# Binding an acidic loop beside a hydrophobic patch: an antibody case study

The chemical problem here is a crowd of negative charge. The site is a loop rich in aspartate and glutamate that runs into a short helix, with a proline, a tryptophan and an alanine offering a little greasy surface alongside. A binder has to cope with the acids and still bury enough hydrophobic surface to hold its position.

The target is a DUF7848 domain-containing protein from Streptomyces, and the binder is an antibody Fv with a heavy and a light chain. The structures are computational models, and the effects of the mutations were likewise determined computationally, by scoring the modelled interfaces, not by experiment. Residues are numbered sequentially along each chain, not by an antibody scheme.

Target sequence: MRALLRHVVWRLGLASPVADLYAECVVCGERSPVVHDRDVEDGPEDWCIAHSGGHPSHRAFRAFVVSAWRTEPDDTVGDPSATG

Starting antibody: VH: QVHLVQSGAEVKKPGASVKVSCKASGYDFNIRAIHWVRQAPGQRLEWMGWIWPSQGLTRYSQKFQDRVTITRDTSASTAYMELSSLRSEDTAVYYCALYDNKPGSGISMIWGQGTMVTVSS VL: DIVMTQSPDSLAVSLGERATINCKSSQNLLNYLRGKKRLAWYQQKPGQPPKLLFYWASTRASGVPDRFSGSGSGTDFTLTISSLQAEDVAVYYCHQYSISPRTFGGGTKVEIK

The predicted pose of the binder on its target:
């Protein structure tokens, strides 16, 4: 049996209900504007096409989906089956 | 409320240039591409080009590429479309427009009120 | 250039009846990155800028009444007004923005019979 010290139990959750969506040119590091929905017009995908049109040697991009996360101490976590 | 206000009507002679302004409000000017579209009387719409204001990236329809220049002034939240070497067939209403991407509500399109450009000798 | 051909050029329909507008592209429209075809429908009334009705062929724009529907794929696309209202009198344009240069159809004028 391990010796138990008093522990704070941590859990991970979302800090924001929305994600940031954007693209970045690999060659020059410029970024598209950020959107918060995939169902948009003139979004990151259109930006990439426009960027290559203005910079024909810039043809590689990274697409980002960024979620904000937060940990919370969970003083109510114990034996969830014991509440039943 | 997203709003686009264009400059007033213009009368030009053949060979001149015209520069139409489109002042935007109600959103961060840098985050949305602005399109330019024209319509000659009784004719179909024609897409002329667009600008992505944050970097000033532009794309033009091949038909207009030699004569159109689209620019912006980010401090004034204003886009401009300049068409050079005007001909009588350039007589049209010129519009600026953008997509209003509303999460959960679908997409709509916001148009300026239009600018009549008349080219006559 | 992709030619967008609308039919009919004009259409007279009784109030409450179905109006059907067809649009044919000269080439198959390319899928966008997420499989969307970039085909739009616009309504334009005299002296007004166009109003977007549909994008991605069949996705309804914000504020567009349920009596309008958009459908089609490949080269053939349809805008339907299931029960024509007086306020639907307008010219309707299809528009492809999948392949450069972006092009519009010639328009279909819808009138009340």
């Amino acid at each position: 049996m391990r010796a138990l010290l008093r522990h704070v139990v941590w859990r991970l959750g979302l800090a924001s209900p929305v994600a940031d969506l954007y693209a970045e040119c690999v060659v020059c590091g410029e970024r598209s504007p950020v959107v918060h929905d995939r169902d948009v017009e003139d979004g990151p995908e259109d930006w990439c096409i426009a960027h290559s049109g203005g910079h024909p040697s810039h043809r590689a991009f990274r697409a980002f989906v960024v979620s904000a996360w937060r940990t919370e101490p969970d003083d109510t976590v114990g034996d969830p089956s014991a509440t039943g | 409320q997203v709003h686009l206000v264009q400059s007033g009507a213009e009368v030009k002679k053949p060979g001149a240039s015209v520069k139409v302004s489109c002042k935007a409000s109600g959103y961060d000017f840098n985050i949305r591409a602005i399109h330019w579209v024209r319509q000659a009387p009784g004719q179909r719409l024609e897409w002329m080009g667009w600008i992505w204001p944050s970097q000033g990236l532009t794309r033009y329809s091949q038909k207009f590429q030699d004569r159109v220049t689209i620019t912006r002034d980010t401090s004034a939240s204003t886009a401009y479309m300049e068409l050079s070497s005007l001909r009588s067939e350039d007589t049209a209403v010129y519009y600026c427009a953008l997509y209003d991407n509303k999460p959960g509500s679908g997409i709509s399109m916001i148009w300026g009120q239009g600018t009549m450009v008349t080219v006559s000798s | 250039d992709i030619v967008m051909t609308q039919s009919p050029d004009s259409l007279a329909v009784s109030l409450g009846e179905r109006a059907t507008i067809n649009c044919k592209s000269s080439q198959n429209l390319l899928n966008y990155l997420r499989g969307k075809k970039r085909l739009a429908w616009y309504q334009q009334k005299p002296g007004q800028p166009p109003k977007l009705l549909f994008y991605w062929a069949s996705t309804r724009a914000s504020g567009v009444p349920d009596r309008f529907s958009g459908s089609g794929s490949g080269t053939d696309f349809t805008l339907t007004i299931s029960s024509l209202q007086a306020e639907d009198v307008a010219v309707y344009y299809c528009h492809q923005y999948s392949i450069s240069p972006r092009t519009f159809g010639g328009g279909t004028k819808v009138e009340i019979k």

In the starting model, heavy W52 lies across target P33, D42, D46 and W47, while heavy H35 hydrogen-bonds to target D42. On the light chain, R34 and R38 form salt bridges with target acids, and W56 covers D39, V40 and E41. Each step below is compared with the running best, which at first is this antibody.

## 1. Heavy I107->Y / light R34->Y

Heavy I107, in CDR-H3, packs against target V40 and E41. Light R34, in CDR-L1, makes salt bridges with target D39 and E45, though it also sits near the target's own positively charged R38. Both become tyrosine.

The pair ranks far worse, and the running best stays as it was. The model finds no placement it trusts, so there are no new contacts to read. Losing the arginine's charge beside two acids may contribute, but the two mutations can't be separated.

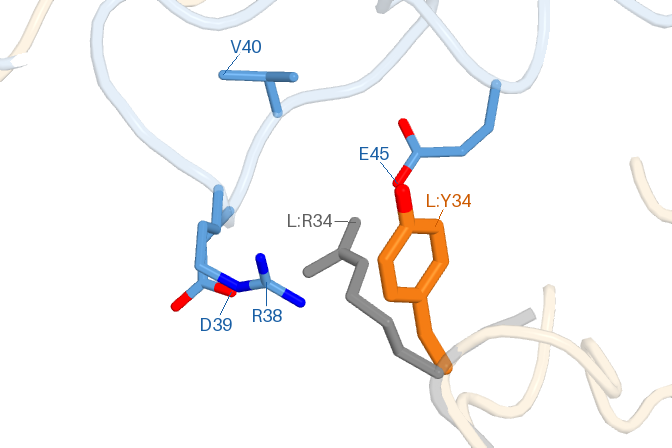
Light R34->Y, with the old side chain in gray, the new one in orange and target residues R38, D39, V40 and E45 in blue. In every panel, a dashed line is a polar contact in that particular model; the text goes by what most predictions agree on, which may be fewer bonds.

## 2. Heavy W52->Y / light L33->E / light W56->N

Heavy W52 (CDR-H2) covers target P33, D42, D46 and W47. Light L33 (CDR-L1) rests on target E45, and light W56 (CDR-L2) packs on D39, V40 and E41 with a hydrogen bond to E41.

The modelled interaction gets much weaker, the pose is not reliable, and the triple mutant is dropped. Two large aromatic surfaces shrink and a glutamate arrives next to a target glutamate; any of these could plausibly hurt.

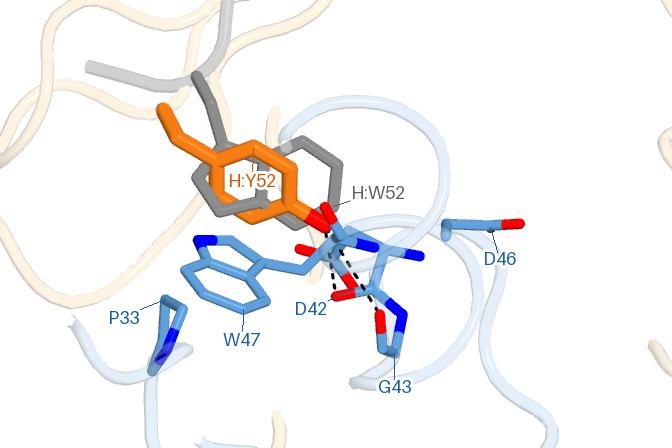
Heavy W52->Y with target residues P33, D42, G43, D46 and W47.

## 3. Heavy N101->Y

Heavy N101, in CDR-H3, packs on target V40, and its side chain hydrogen-bonds to the backbone of E41. This step changes it alone, to tyrosine.

The mutant is predicted to bind far more weakly, so the running best is unchanged. Again the model gives no dependable pose. The lost hydrogen bond or the added bulk may be to blame, at least in this sequence context.

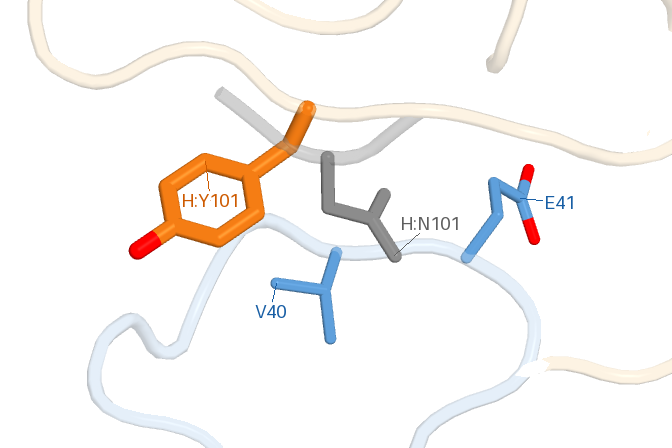
Heavy N101->Y with target residues V40 and E41.

## 4. Heavy L57->D / heavy R59->P / light W56->D

Heavy L57 (CDR-H2) packs on target A50 and H51. Nearby, heavy R59 packs on G53 and hydrogen-bonds to its backbone. Light W56 has the same contacts with D39, V40 and E41 as before.

This combination ranks far worse and is not kept, with no trustworthy contacts to describe. Putting an aspartate in place of light W56, among target acids, is a likely liability, though its share of the loss is unknown.

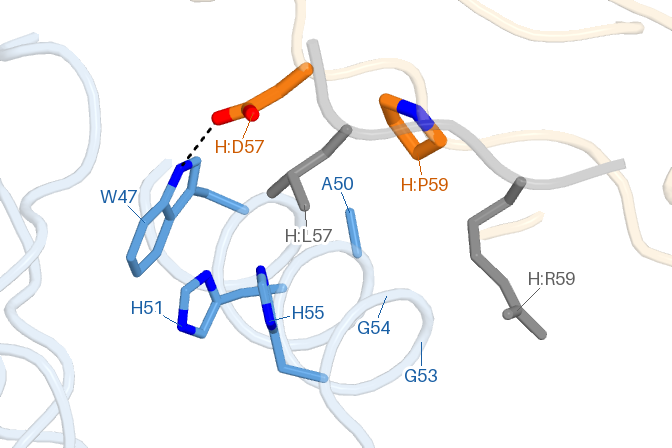
Heavy L57->D / R59->P with target residues W47, A50, H51, G53, G54 and H55.

## 5. Heavy S54->M / heavy R59->E / heavy N101->Y

Heavy S54, in CDR-H2, has no steady contact with the target. Heavy R59 holds G53, and heavy N101 holds V40 and E41, as described above. The N101 mutation from step 3 returns, now with two companions.

This time the design is predicted to bind more tightly, and it becomes the running best. M54 packs on target P33, Y101 packs on V40, and E59 touches nothing steadily. Light R102 (CDR-L3) gains a salt bridge with target D42, while heavy W50 lets go of A50. The methionine's added hydrophobic contact is a reasonable part of the explanation, but no mutation can claim the gain alone.

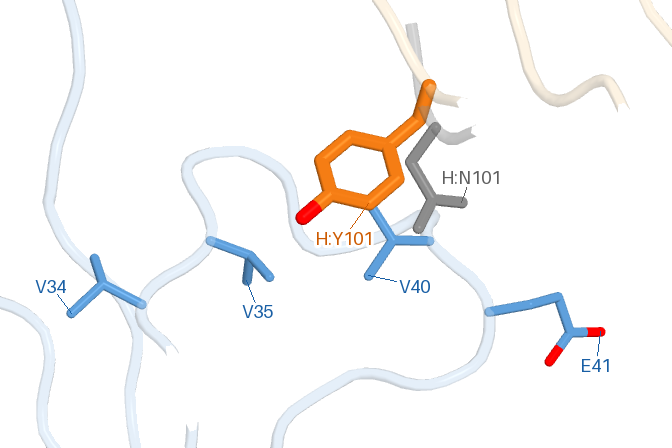
Heavy N101->Y with target residues V34, V35, V40 and E41.

## 6. Heavy W52->K

In the running best, heavy W52 packs on target P33, D42, D46, W47 and now A50. Here it becomes lysine, with nothing else altered.

The result ranks far worse, and W52 is retained. No confident placement emerges. Lysine could suit the nearby acids, but it lacks the broad aromatic surface that covers proline, tryptophan and alanine, which probably matters more here.

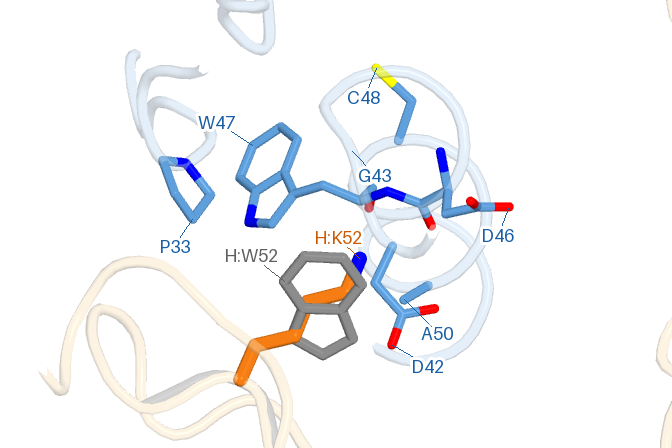
Heavy W52->K with target residues P33, D42, G43, D46, W47, C48 and A50.

## 7. Heavy Y101->K

Heavy Y101, brought in at step 5, packs on target V40. It now becomes lysine, as a single mutation.

The modelled interaction gets stronger, and K101 joins the running best. It keeps the packing on V40 and adds a salt bridge with target D37. Opposite charges offer a simple reason: lysine can pair with an acid in a way that tyrosine can't.

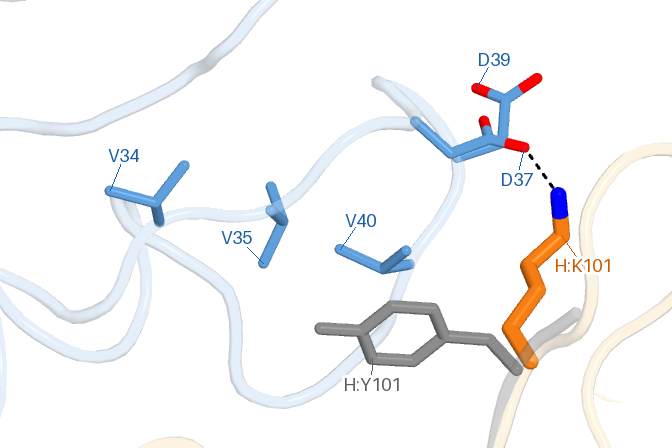
Heavy Y101->K with target residues V34, V35, D37, D39 and V40.

## 8. Heavy W52->F / light R34->H / light Y97->H

Heavy W52 keeps its wide footprint. Light R34 pairs with target D39 and E45, and light Y97 (CDR-L3) packs on and hydrogen-bonds to E41.

Together these rank far worse, so none is adopted. F52 loses its contact with D42, and H34 keeps only a hydrogen bond to E45. H97 preserves both of the tyrosine's interactions. Elsewhere, heavy L57 reaches W47, but heavy Q55 loses its hydrogen bond to W47 and heavy K101 its packing on V40. The smaller aromatic surface at heavy 52 may contribute, though the step doesn't isolate it.

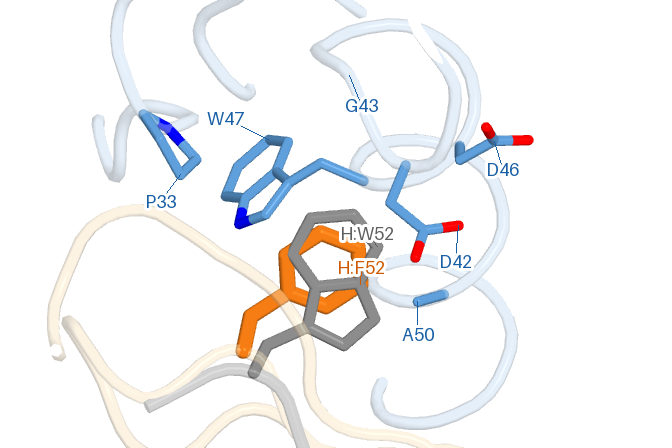
Heavy W52->F with target residues P33, D42, G43, D46, W47 and A50.

## 9. Heavy Q55->T / heavy L57->G / heavy Y99->G

Heavy Q55 (CDR-H2) packs on target E30 and hydrogen-bonds to W47 and to the backbone of R31. Heavy L57 packs on A50, and heavy Y99 (CDR-H3) on E41 and D42.

The triple mutant is predicted to bind much more weakly, and the running best stands. The pose is too uncertain to interpret. All three side chains get smaller, so lost contact surface is a fair inference.

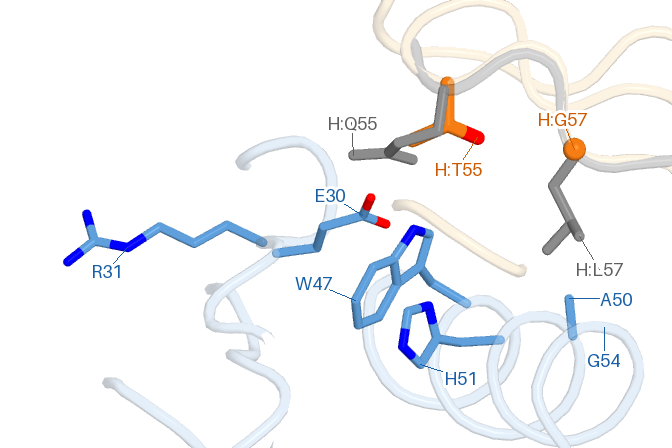
Heavy Q55->T / L57->G with target residues E30, R31, W47, A50, H51 and G54.

## 10. Heavy I107->R / light R38->T / light W56->L

Heavy I107 packs on target V40 and E41. Light R38 (CDR-L1) forms a salt bridge with D46, and light W56 packs on D39 and E41 and hydrogen-bonds to E41.

This set also ranks far worse and is discarded without a readable pose. It adds an arginine at one position but removes another arginine and a tryptophan. Those losses may outweigh the new charge.

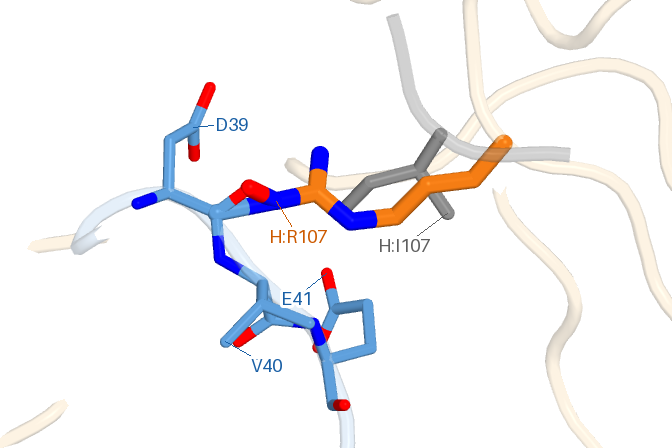
Heavy I107->R with target residues D39, V40 and E41.

## 11. Heavy A33->P

Heavy A33, in CDR-H1, is a small residue packed against target D42. Proline replaces it.

The ranking hardly moves, and alanine is kept. P33 still packs on D42, although heavy K101 no longer packs on V40. Both side chains are small and nonpolar, which fits the similar result.

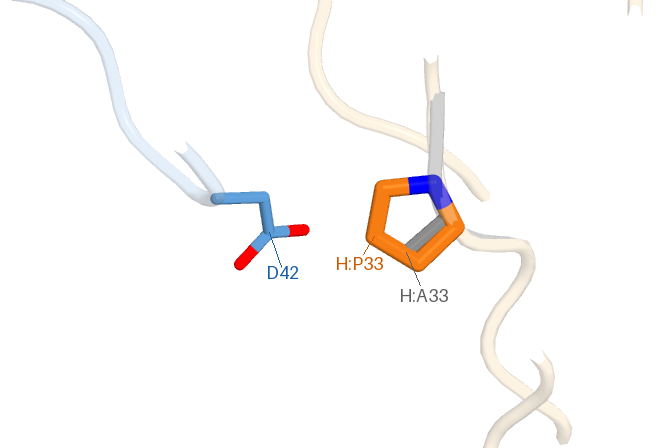
Heavy A33->P with target residue D42.

## 12. Heavy I31->D / light Y97->S

Heavy I31 (CDR-H1) packs on target P33. Light Y97 packs on and hydrogen-bonds to E41.

The pair ranks better and becomes the running best. Yet D31 only grazes P33, and S97 has no steady contact. The one gain is light W56 packing on V40. These contacts don't explain the improvement, and the two mutations remain unseparated.

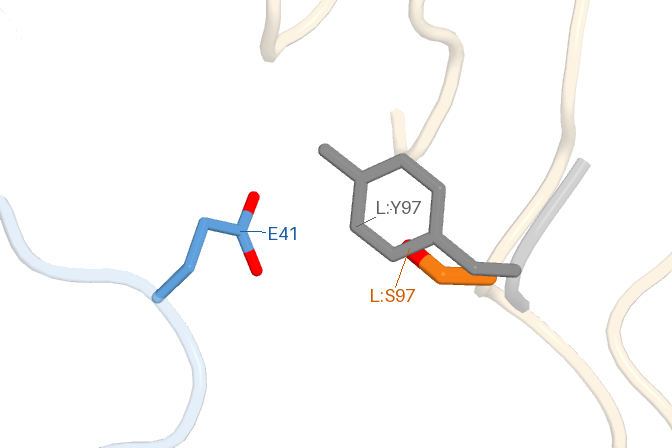
Light Y97->S with target residue E41.

## 13. Light R34->K

In the running best, light R34 no longer holds a steady contact. Lysine takes its place, keeping the positive charge.

The outcome is level with the running best, so arginine stays. K34 packs on target E45 and hydrogen-bonds to the backbone of V40, but these additions bring no predicted benefit. Conserved charge may be why little changes.

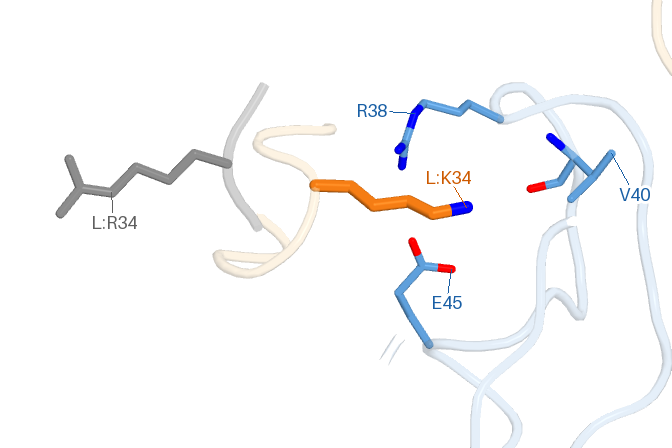
Light R34->K with target residues R38, V40 and E45.

## 14. Heavy Q55->E / light R102->Y

Heavy Q55 still packs on E30 and hydrogen-bonds to W47 and the R31 backbone. Light R102 holds its salt bridge with D42.

The double mutant ranks far worse and is rejected, with no pose firm enough to analyse. One mutation adds negative charge near target E30 and the other removes positive charge from beside D42. Both plausibly run against the site's electrostatics, though their effects can't be divided.

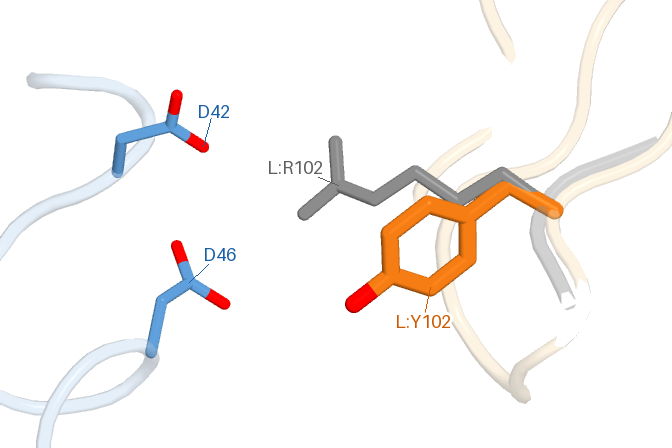
Light R102->Y with target residues D42 and D46.

## 15. Heavy W52->F / light R38->L

Heavy W52 spans P33, D42, D46, W47 and A50. Light R38 makes salt bridges with E41 and D46.

Predicted binding weakens greatly, and neither mutation is carried forward. F52 reaches only W47 and A50, while L38 has no steady contact. Heavy W50 picks up D46 and heavy L57 picks up W47, but heavy K101 loses V40. A narrower aromatic footprint and two missing salt bridges would both fit the loss.

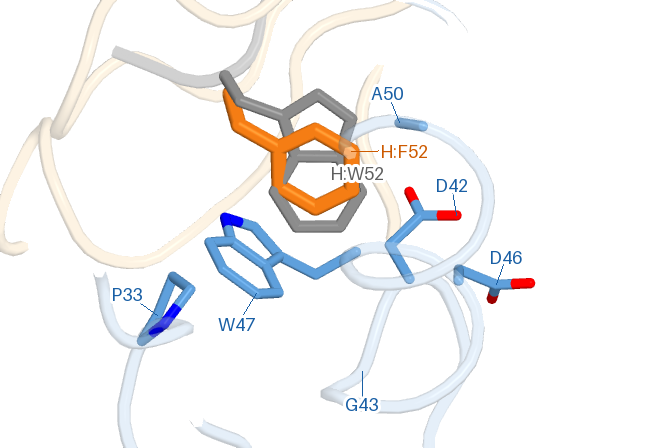
Heavy W52->F with target residues P33, D42, G43, D46, W47 and A50.

## 16. Heavy N30->T

Heavy N30, in CDR-H1, lies at the margin and only brushes target P33. It becomes threonine.

The two designs rank about equally, and asparagine remains. T30 has the same slight contact, so a peripheral swap between small polar residues probably has little to act on.

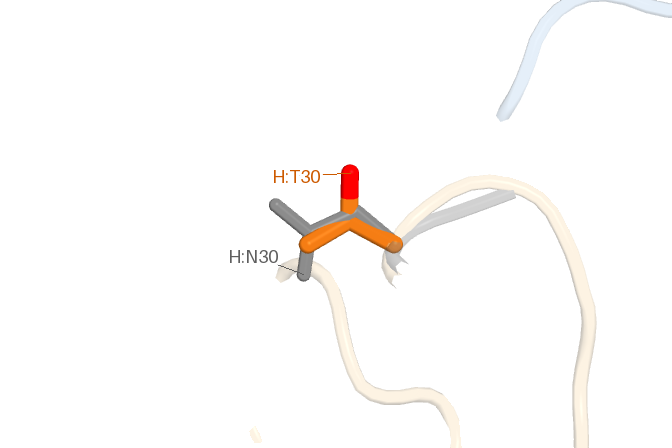
Heavy N30->T, with no target residue close enough to be drawn.

## 17. Heavy A33->P

The proline from step 11 is tried again, now in the background that carries D31 and S97. Heavy A33 still packs on target D42.

Once more there is no meaningful shift, and alanine is retained. P33 keeps the D42 contact, consistent with this position tolerating either small nonpolar residue.

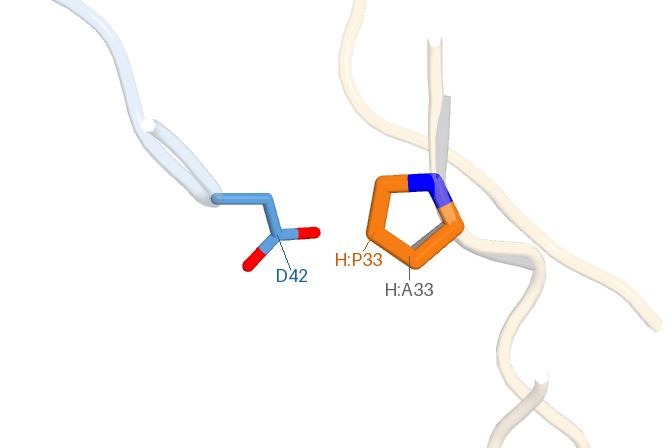
Heavy A33->P with target residue D42.

## 18. Heavy M54->Y / heavy L57->I / light R38->M

Heavy M54 packs on target S32 and P33, heavy L57 on A50, and light R38 pairs with E41 and D46.

The combination ranks far worse, leaving the running best in place. Y54 loses steady contact and M38 has only a faint one with E41, whereas I57 actually gains W47 and H51. Heavy W50 also gains A50, and light R34 hydrogen-bonds to the V40 backbone. Heavy K101 trades V40 packing for a hydrogen bond to the D39 backbone, and light L33 leaves E45. Loss of the arginine's charge is a plausible cause, but not an isolated one.

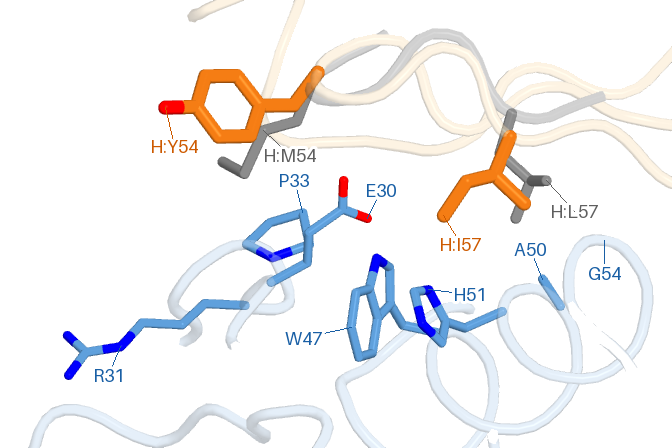
Heavy M54->Y / L57->I with target residues E30, R31, P33, W47, A50, H51 and G54.

## The overall best design

The best design is the one reached at step 12. It differs from the start by heavy I31->D, S54->M, R59->E and N101->K, and by light Y97->S. It is predicted to bind far more tightly than the starting antibody, with moderate confidence in its modelled interface.

Final antibody: VH: QVHLVQSGAEVKKPGASVKVSCKASGYDFNDRAIHWVRQAPGQRLEWMGWIWPMQGLTEYSQKFQDRVTITRDTSASTAYMELSSLRSEDTAVYYCALYDKKPGSGISMIWGQGTMVTVSS VL: DIVMTQSPDSLAVSLGERATINCKSSQNLLNYLRGKKRLAWYQQKPGQPPKLLFYWASTRASGVPDRFSGSGSGTDFTLTISSLQAEDVAVYYCHQSSISPRTFGGGTKVEIK

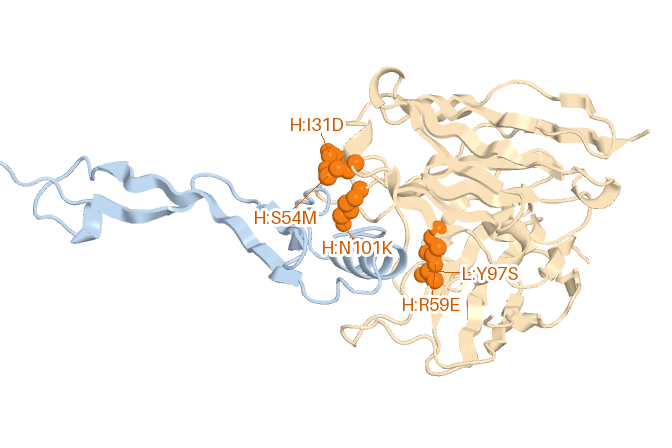
The whole final complex, with the target in pale blue, the binder in pale orange and the side chains that differ from the start as orange spheres.

## What this target wants from a binder

The predictions favor a broad aromatic anchor at heavy 52. Lysine fails there on its own, and tyrosine and phenylalanine appear only in losing combinations. Tryptophan spans the greasy patch of P33, W47 and A50 and the acids D42 and D46.

Around that anchor, positive charge looks useful where it meets an acid. The clearest case is heavy K101, which reaches D37 and improves on tyrosine as a single mutation. Light R38, facing E41 and D46, looks worth keeping: threonine, leucine and methionine all rank far worse, though always with other mutations. Light R102 opposite D42 deserves similar caution. At light 34, lysine does as well as arginine, while tyrosine and histidine appear only in failed combinations.

Hydrophobic and polar contacts fill in the rest. Heavy M54 suits P33, heavy I107 packs on V40 and E41, and light W56 covers D39 to E41. Heavy Q55 reaches E30, R31 and W47, and heavy Y99 packs on E41 and D42. Replacements at these positions were never tested alone, so their individual weight is uncertain.

What to avoid, then, is shrinking the central aromatics or stripping arginines that face acids. Added negative charge looks risky near the acidic loop, but is not ruled out everywhere: heavy D31 and E59 both arrived in improved designs, with few contacts of their own. Heavy 30 and 33 accept small changes without much predicted effect, so they offer freedom more than affinity.